# Mutating a nanobody against a Paenibacillus DUF1433 domain-containing protein

Target sequence: MNKDEDAELISKAKTTAVQYLKEKYKLDVEITYAKKMPTYVNSKIDLRGHVIGHEKQEFSISVDYTTQKASGLGINPELEKVLIQNGTYPNTQNHLDK

Starting nanobody, numbered sequentially: QVQLVESGGGLVQPGGSLRLSCAASGRTEFIFFINWVRQPPGKGLEWVSGIYTNDGDTWYADSVEGRFTIIRDNDKKMVYLQMTSLKTEDTAVYYCARTDFDDNEFDYEGQGTQVTVSS

All structures and binding changes here are a computational model's predictions, not laboratory observations.

## Round 1: F101E

Problem: How does F101E compare with the starting design?

Solution: F101E comes out ahead in the prediction and is kept. Like phenylalanine, glutamate rests against target Y33, but it adds a salt bridge with target R48, which probably explains the gain.

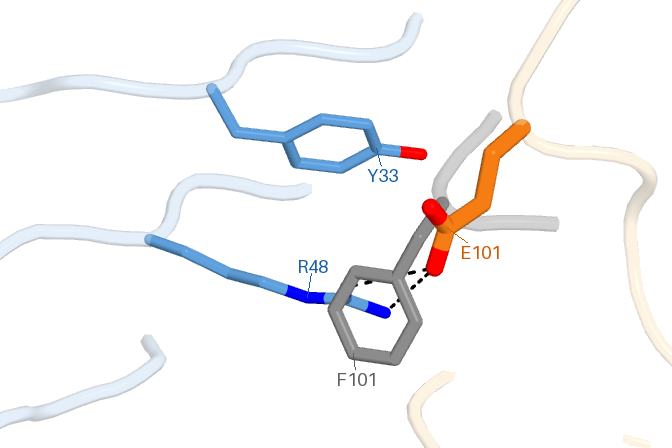
F101E beside target Y33 and R48, with the old side chain gray, the new one orange and target residues blue. Throughout, dashed lines are the polar contacts of just the one model drawn; the description keeps to bonds found in a majority of the models.

## Round 2: T53I/N104D

Problem: What does adding T53I/N104D do?

Solution: The pair is predicted to be helpful and carries forward. Binder D104 retains asparagine's contact with target P38 and adds a salt bridge to K35. Binder I53 loses threonine's steady contact with target L96. The new charge pair is a plausible cause, though neither mutation is tested alone.

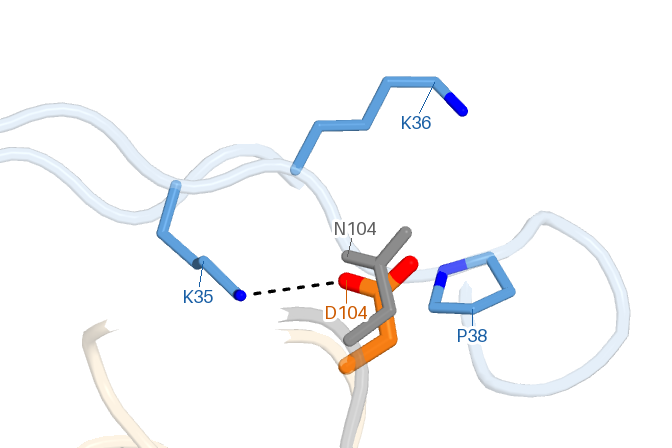
N104D beside target K35, K36 and P38.

## Round 3: F33T/D100N

Problem: How does F33T/D100N fare on top of these mutations?

Solution: It scores above its parent and becomes the best design so far. The smaller binder T33 gives up packing against target V41 and N42, while binder F106 gains contact with V41. Binder N100 forms a backbone hydrogen bond with target K35, which aspartate only grazed. Either mutation could be responsible.

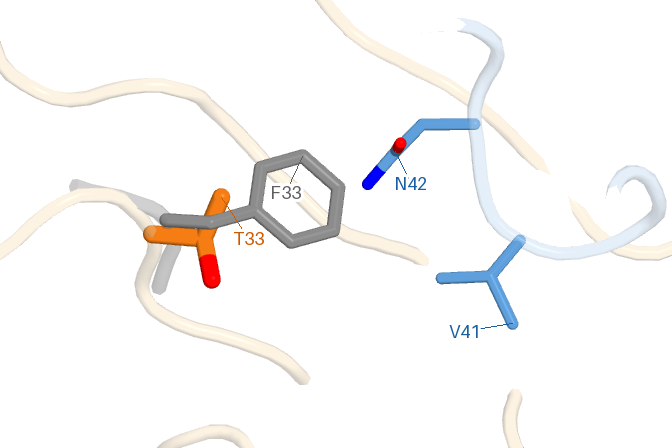
F33T beside target V41 and N42.

## Round 4: F32I/W59L

Problem: What happens when F32I/W59L makes two aromatic side chains aliphatic?

Solution: The variant scores far below the best design so far and is dropped. Binder F32 covers target D46, L47, R48 and S60; isoleucine reaches only D46 and S60. Binder L59 keeps target N42 but loses V41 and K44. The smaller side chains probably cover this surface poorly.

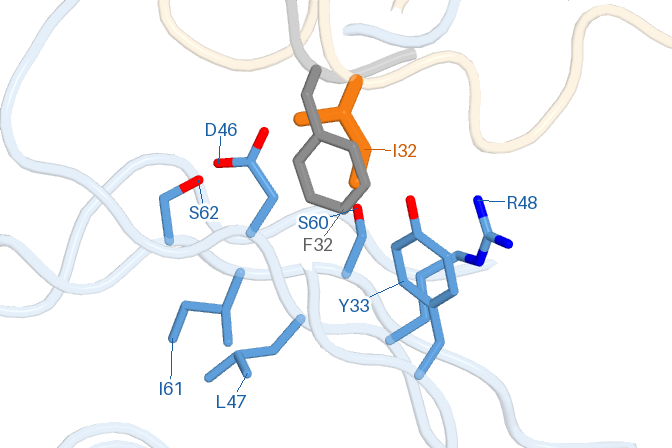
F32I beside target D46, L47, R48 and S60.

## Round 5: F30Y

Problem: Does the hydroxyl added by F30Y matter?

Solution: F30Y is predicted to be harmless, scoring about level, and is not adopted. Binder F30 lies against target E58, F59, S60 and G74 through N76. Tyrosine instead makes a hydrogen bond to target E58 and a backbone one to R48, perhaps offsetting the lost packing.

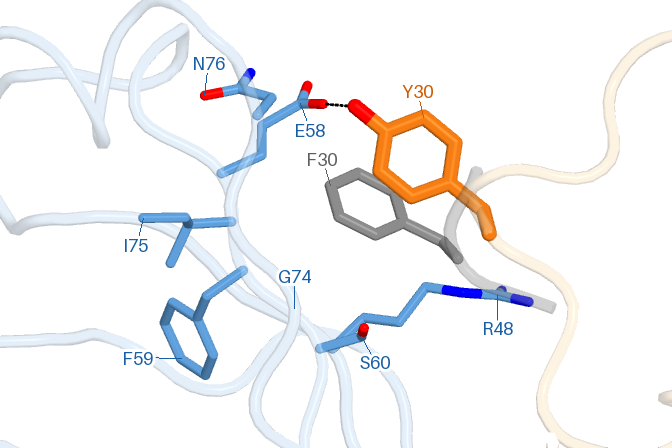
F30Y beside target R48, E58, F59 and S60.

## Round 6: F32S/D104R

Problem: What is the effect of F32S/D104R?

Solution: By the model, this variant is far less likely to bind, and it is discarded. It cannot be placed reliably on the target. Serine removes the ring covering target D46 through R48, and arginine may repel target K35, the partner of binder D104.

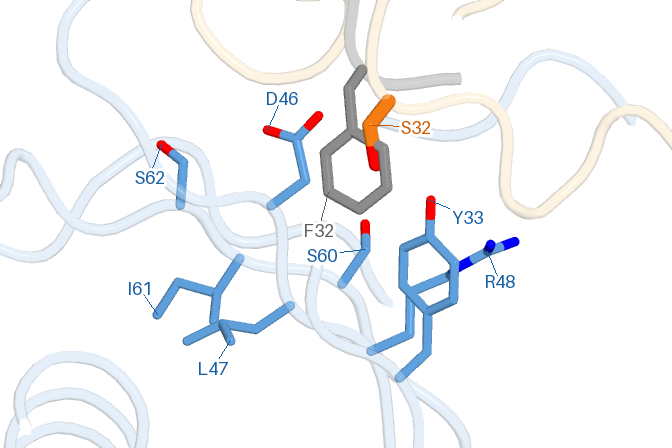
F32S with target D46, L47, R48 and S60.

## Round 7: F30Y/D104W

Problem: How does F30Y behave alongside D104W?

Solution: The pair comes out far behind in the prediction and is dropped. Binder W104 spreads over target K35 through P38 but forfeits the salt bridge. Binder Y30 makes only its backbone hydrogen bond to target R48. Since F30Y alone is tolerated, D104W is the likelier cause: extra packing apparently cannot replace the charge.

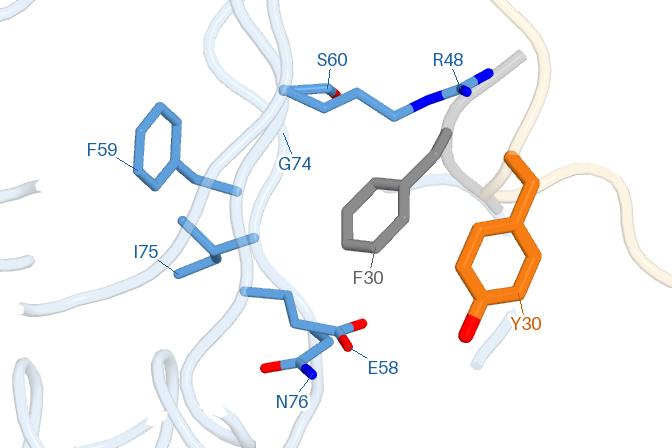
F30Y near target R48, E58 and N76.

## Round 8: F30S

Problem: What does F30S do by itself?

Solution: F30S is predicted to be very harmful and is rejected. No dependable binding arrangement emerges. Serine is probably too small to span the target's E58–S60 strand and G74–N76 loop as phenylalanine does.

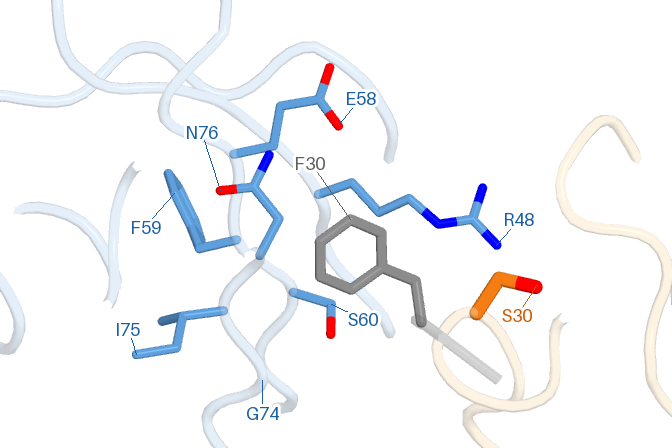
F30S overlaid on the earlier design's pose, near target E58, S60 and I75.

## Round 9: F30T/D55N

Problem: Where does F30T/D55N rank?

Solution: It scores far below the best design so far, which stays. Its placement is uncertain. Threonine lacks the ring of binder F30, and asparagine lacks the charge that binder D55 pairs with target K44. Both losses may contribute.

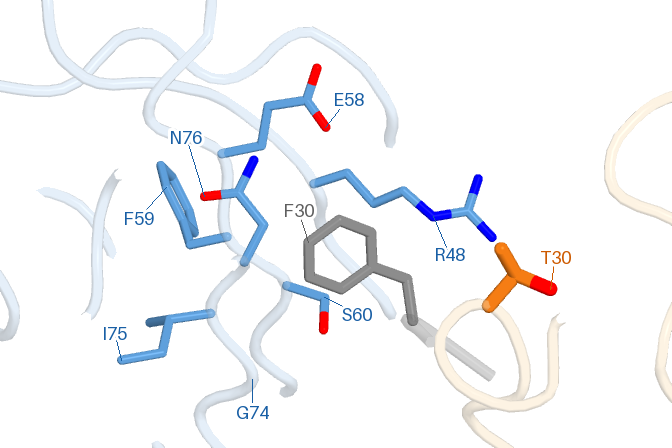
F30T overlaid on the earlier design's pose, near target F59, G74 and N76.

## Round 10: N54H/D57N

Problem: What follows from the polar swaps N54H/D57N?

Solution: The variant falls far behind in the prediction and is set aside, with no trustworthy complex to inspect. Histidine may disrupt the hydrogen bond from binder N54 to the target G72 backbone, while D57N removes a charge that pairs with target K44.

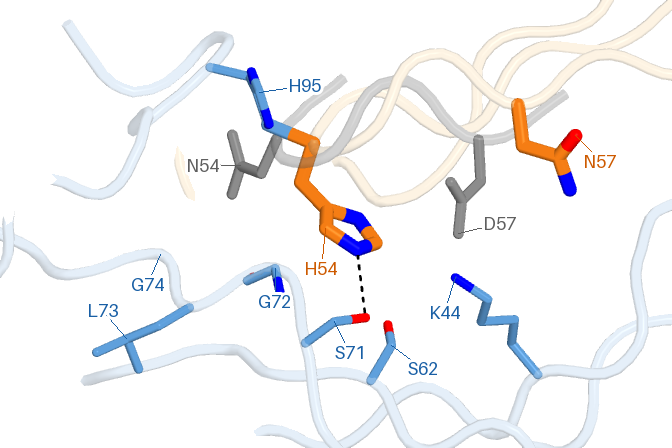
N54H and D57N with target K44, S71 and G72.

## Round 11: F32Y/D55N

Problem: Does F32Y/D55N help or hurt?

Solution: It is predicted to be very harmful and is not kept. The model finds no convincing placement. Tyrosine's hydroxyl might crowd the site around target D46, and D55N again removes a partner for target K44, but their effects cannot be separated.

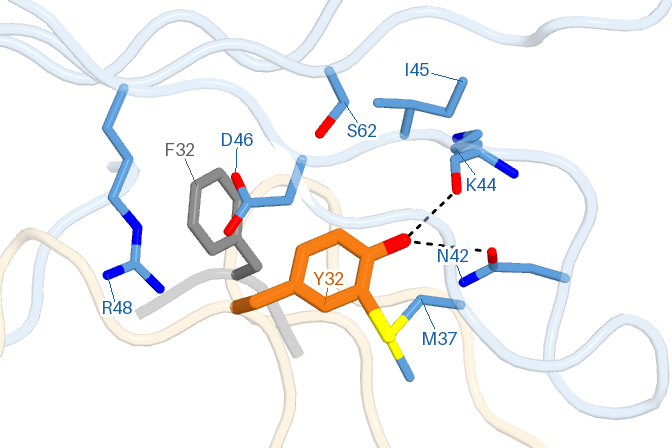
F32Y with target K44, D46 and R48.

## Round 12: N54F/W59T

Problem: How does N54F/W59T compare?

Solution: It scores below the best design so far and is dropped. Binder F54 trades the hydrogen bond to target G72 for wider packing that reaches G74 and Q93 through H95. Binder T59 loses target K44 but hydrogen-bonds to the V41 backbone. The added contacts apparently do not repay the losses.

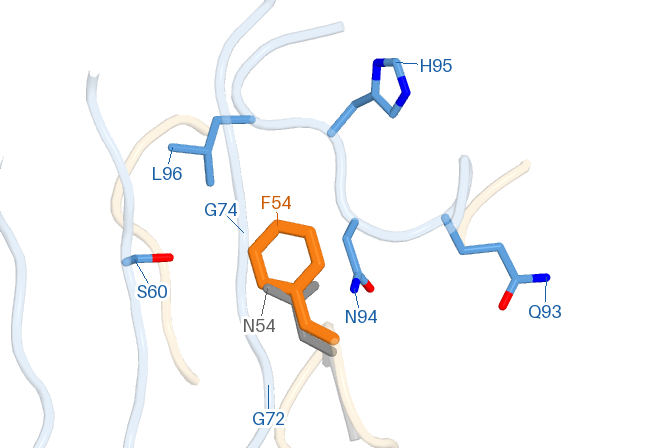
N54F beside target G72, G74, Q93, N94 and H95.

## Round 13: N54H/T99W

Problem: What happens when N54H/T99W enlarges two side chains?

Solution: The model rates binding much less likely, and neither mutation is kept. Binder H54 touches target G72 without the hydrogen bond. Binder W99 extends beyond target M37 to P38, while binder D103 loses its backbone hydrogen bond to target K35 and binder E101 nears the like-charged target D46. Tryptophan's bulk may displace this binder loop.

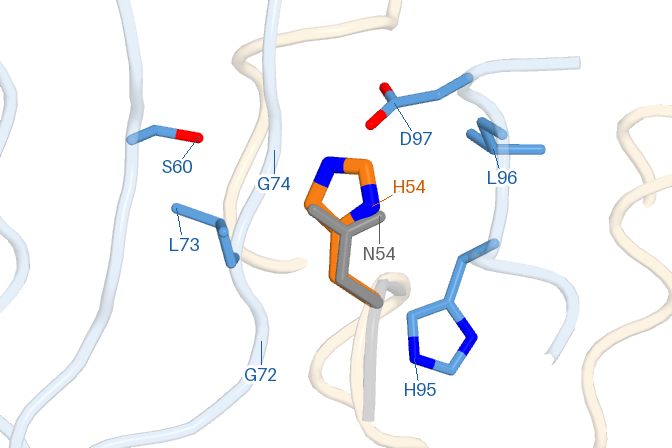
N54H beside target G72, L73 and G74.

## Round 14: D55T/D104N

Problem: What does neutralizing two aspartates through D55T/D104N do?

Solution: The pair comes out far behind in the prediction and is discarded. Its binding geometry is unresolved. Neutral side chains cannot form the salt bridges to target K44 and K35, which plausibly explains the drop.

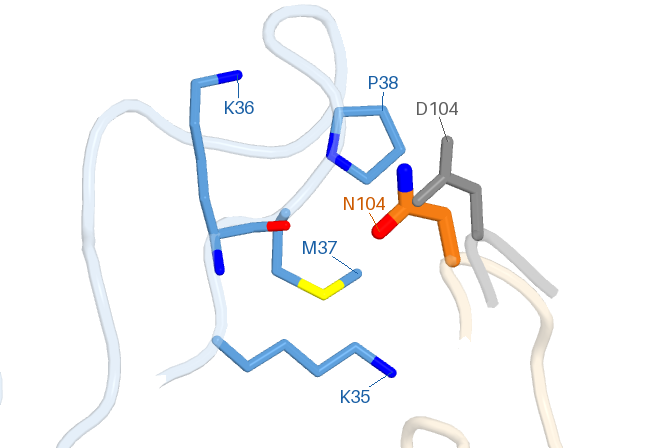
D104N with target K35, K36, M37 and P38.

## Round 15: W59T/N100D

Problem: How does W59T fare with the reversal N100D?

Solution: The pair scores about level with the best design so far, which stays. Binder T59 loses target K44 but still touches V41 and N42 and hydrogen-bonds to the V41 backbone. Binder D100 loses the backbone bond to target K35, while binder T28 and E29 gain hydrogen bonds to target D97, possibly compensating. This tolerance points to N54F as the likelier liability in round 12.

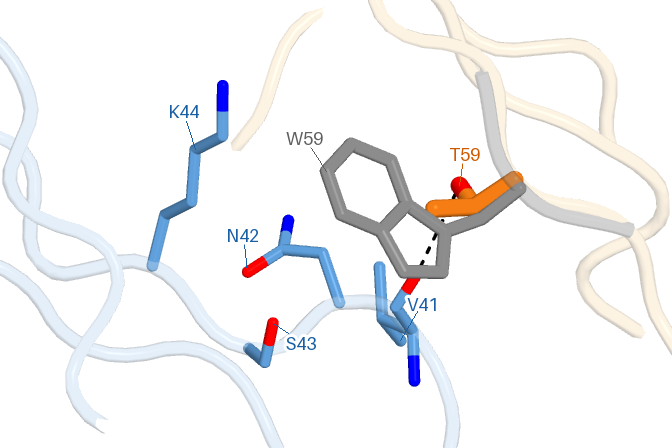
W59T beside target V41, N42 and K44.

## Round 16: F30Y/F32R

Problem: What results from combining F30Y with F32R?

Solution: The combination is far inferior by the score and is rejected. No reliable complex is predicted. Because F30Y alone is tolerated, suspicion falls on F32R, which replaces a packed ring with a positive charge near target R48.

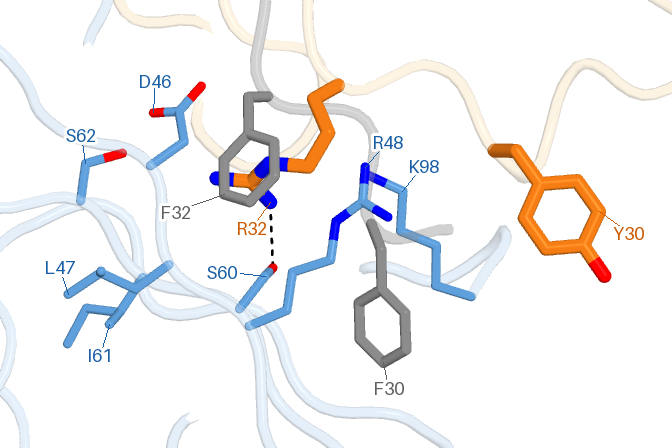
F32R and F30Y with target D46, R48 and S60.

## Round 17: F32W/Y52R

Problem: How does F32W/Y52R perform?

Solution: It is predicted to be very harmful and is dropped. Its position on the target is uncertain. Tryptophan may be too large for the site of binder F32. Arginine replaces binder Y52, which hydrogen-bonds to target N42 and D46, and may repel target K44.

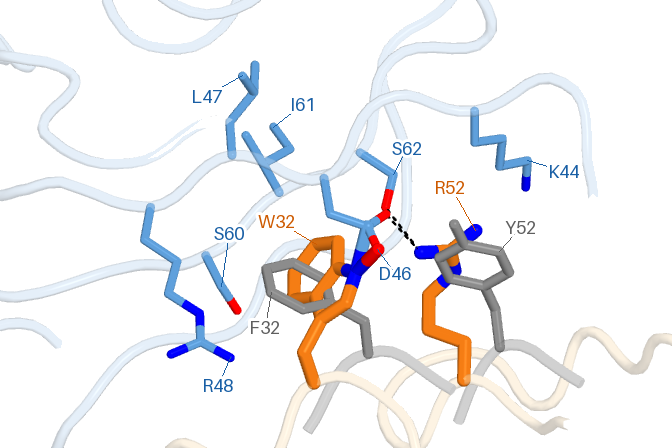
F32W and Y52R with target K44, D46, R48 and S62.

## What this target wants

The overall best is the round 3 design, F33T/T53I/D100N/F101E/N104D, which scores far above the start and has a confidently predicted interface.

Final sequence: QVQLVESGGGLVQPGGSLRLSCAASGRTEFIFTINWVRQPPGKGLEWVSGIYINDGDTWYADSVEGRFTIIRDNDKKMVYLQMTSLKTEDTAVYYCARTNEDDDEFDYEGQGTQVTVSS

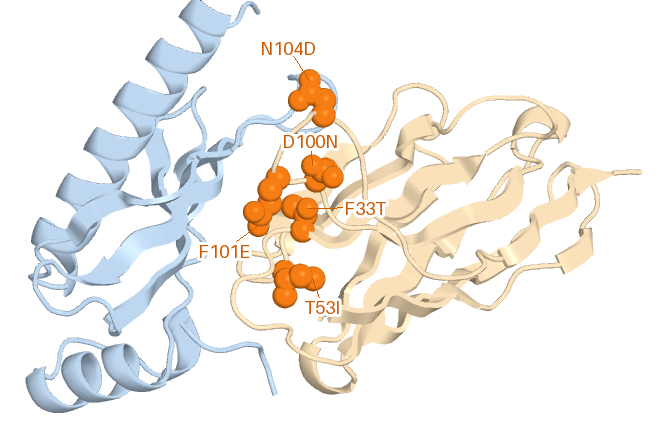
The final complex, with the target pale blue, the binder pale orange and side chains that differ from the start as orange spheres.

The predictions favor aromatic rings at binder positions 30 and 32, against the target strands carrying D46–R48 and E58–S60. Position 30 accepts phenylalanine or tyrosine. Phenylalanine appears preferred at 32, although every replacement there comes with a second mutation.

They also favor acidic residues facing the target's positive charges: binder E101 with target R48, binder D104 with target K35, and binder D55 and D57 with target K44. The hydrogen bonds of binder Y52 and N54 look worth preserving. Binder position 59, against target V41 and N42, seems more flexible, accepting threonine alongside N100D.

The predictions disfavor small side chains at binder position 30. Paired mutations also argue, less directly, against removing the acidic charges, placing arginine at 32, 52 or 104, and adding bulk at 54, 99 or 104, even when it covers more of the target.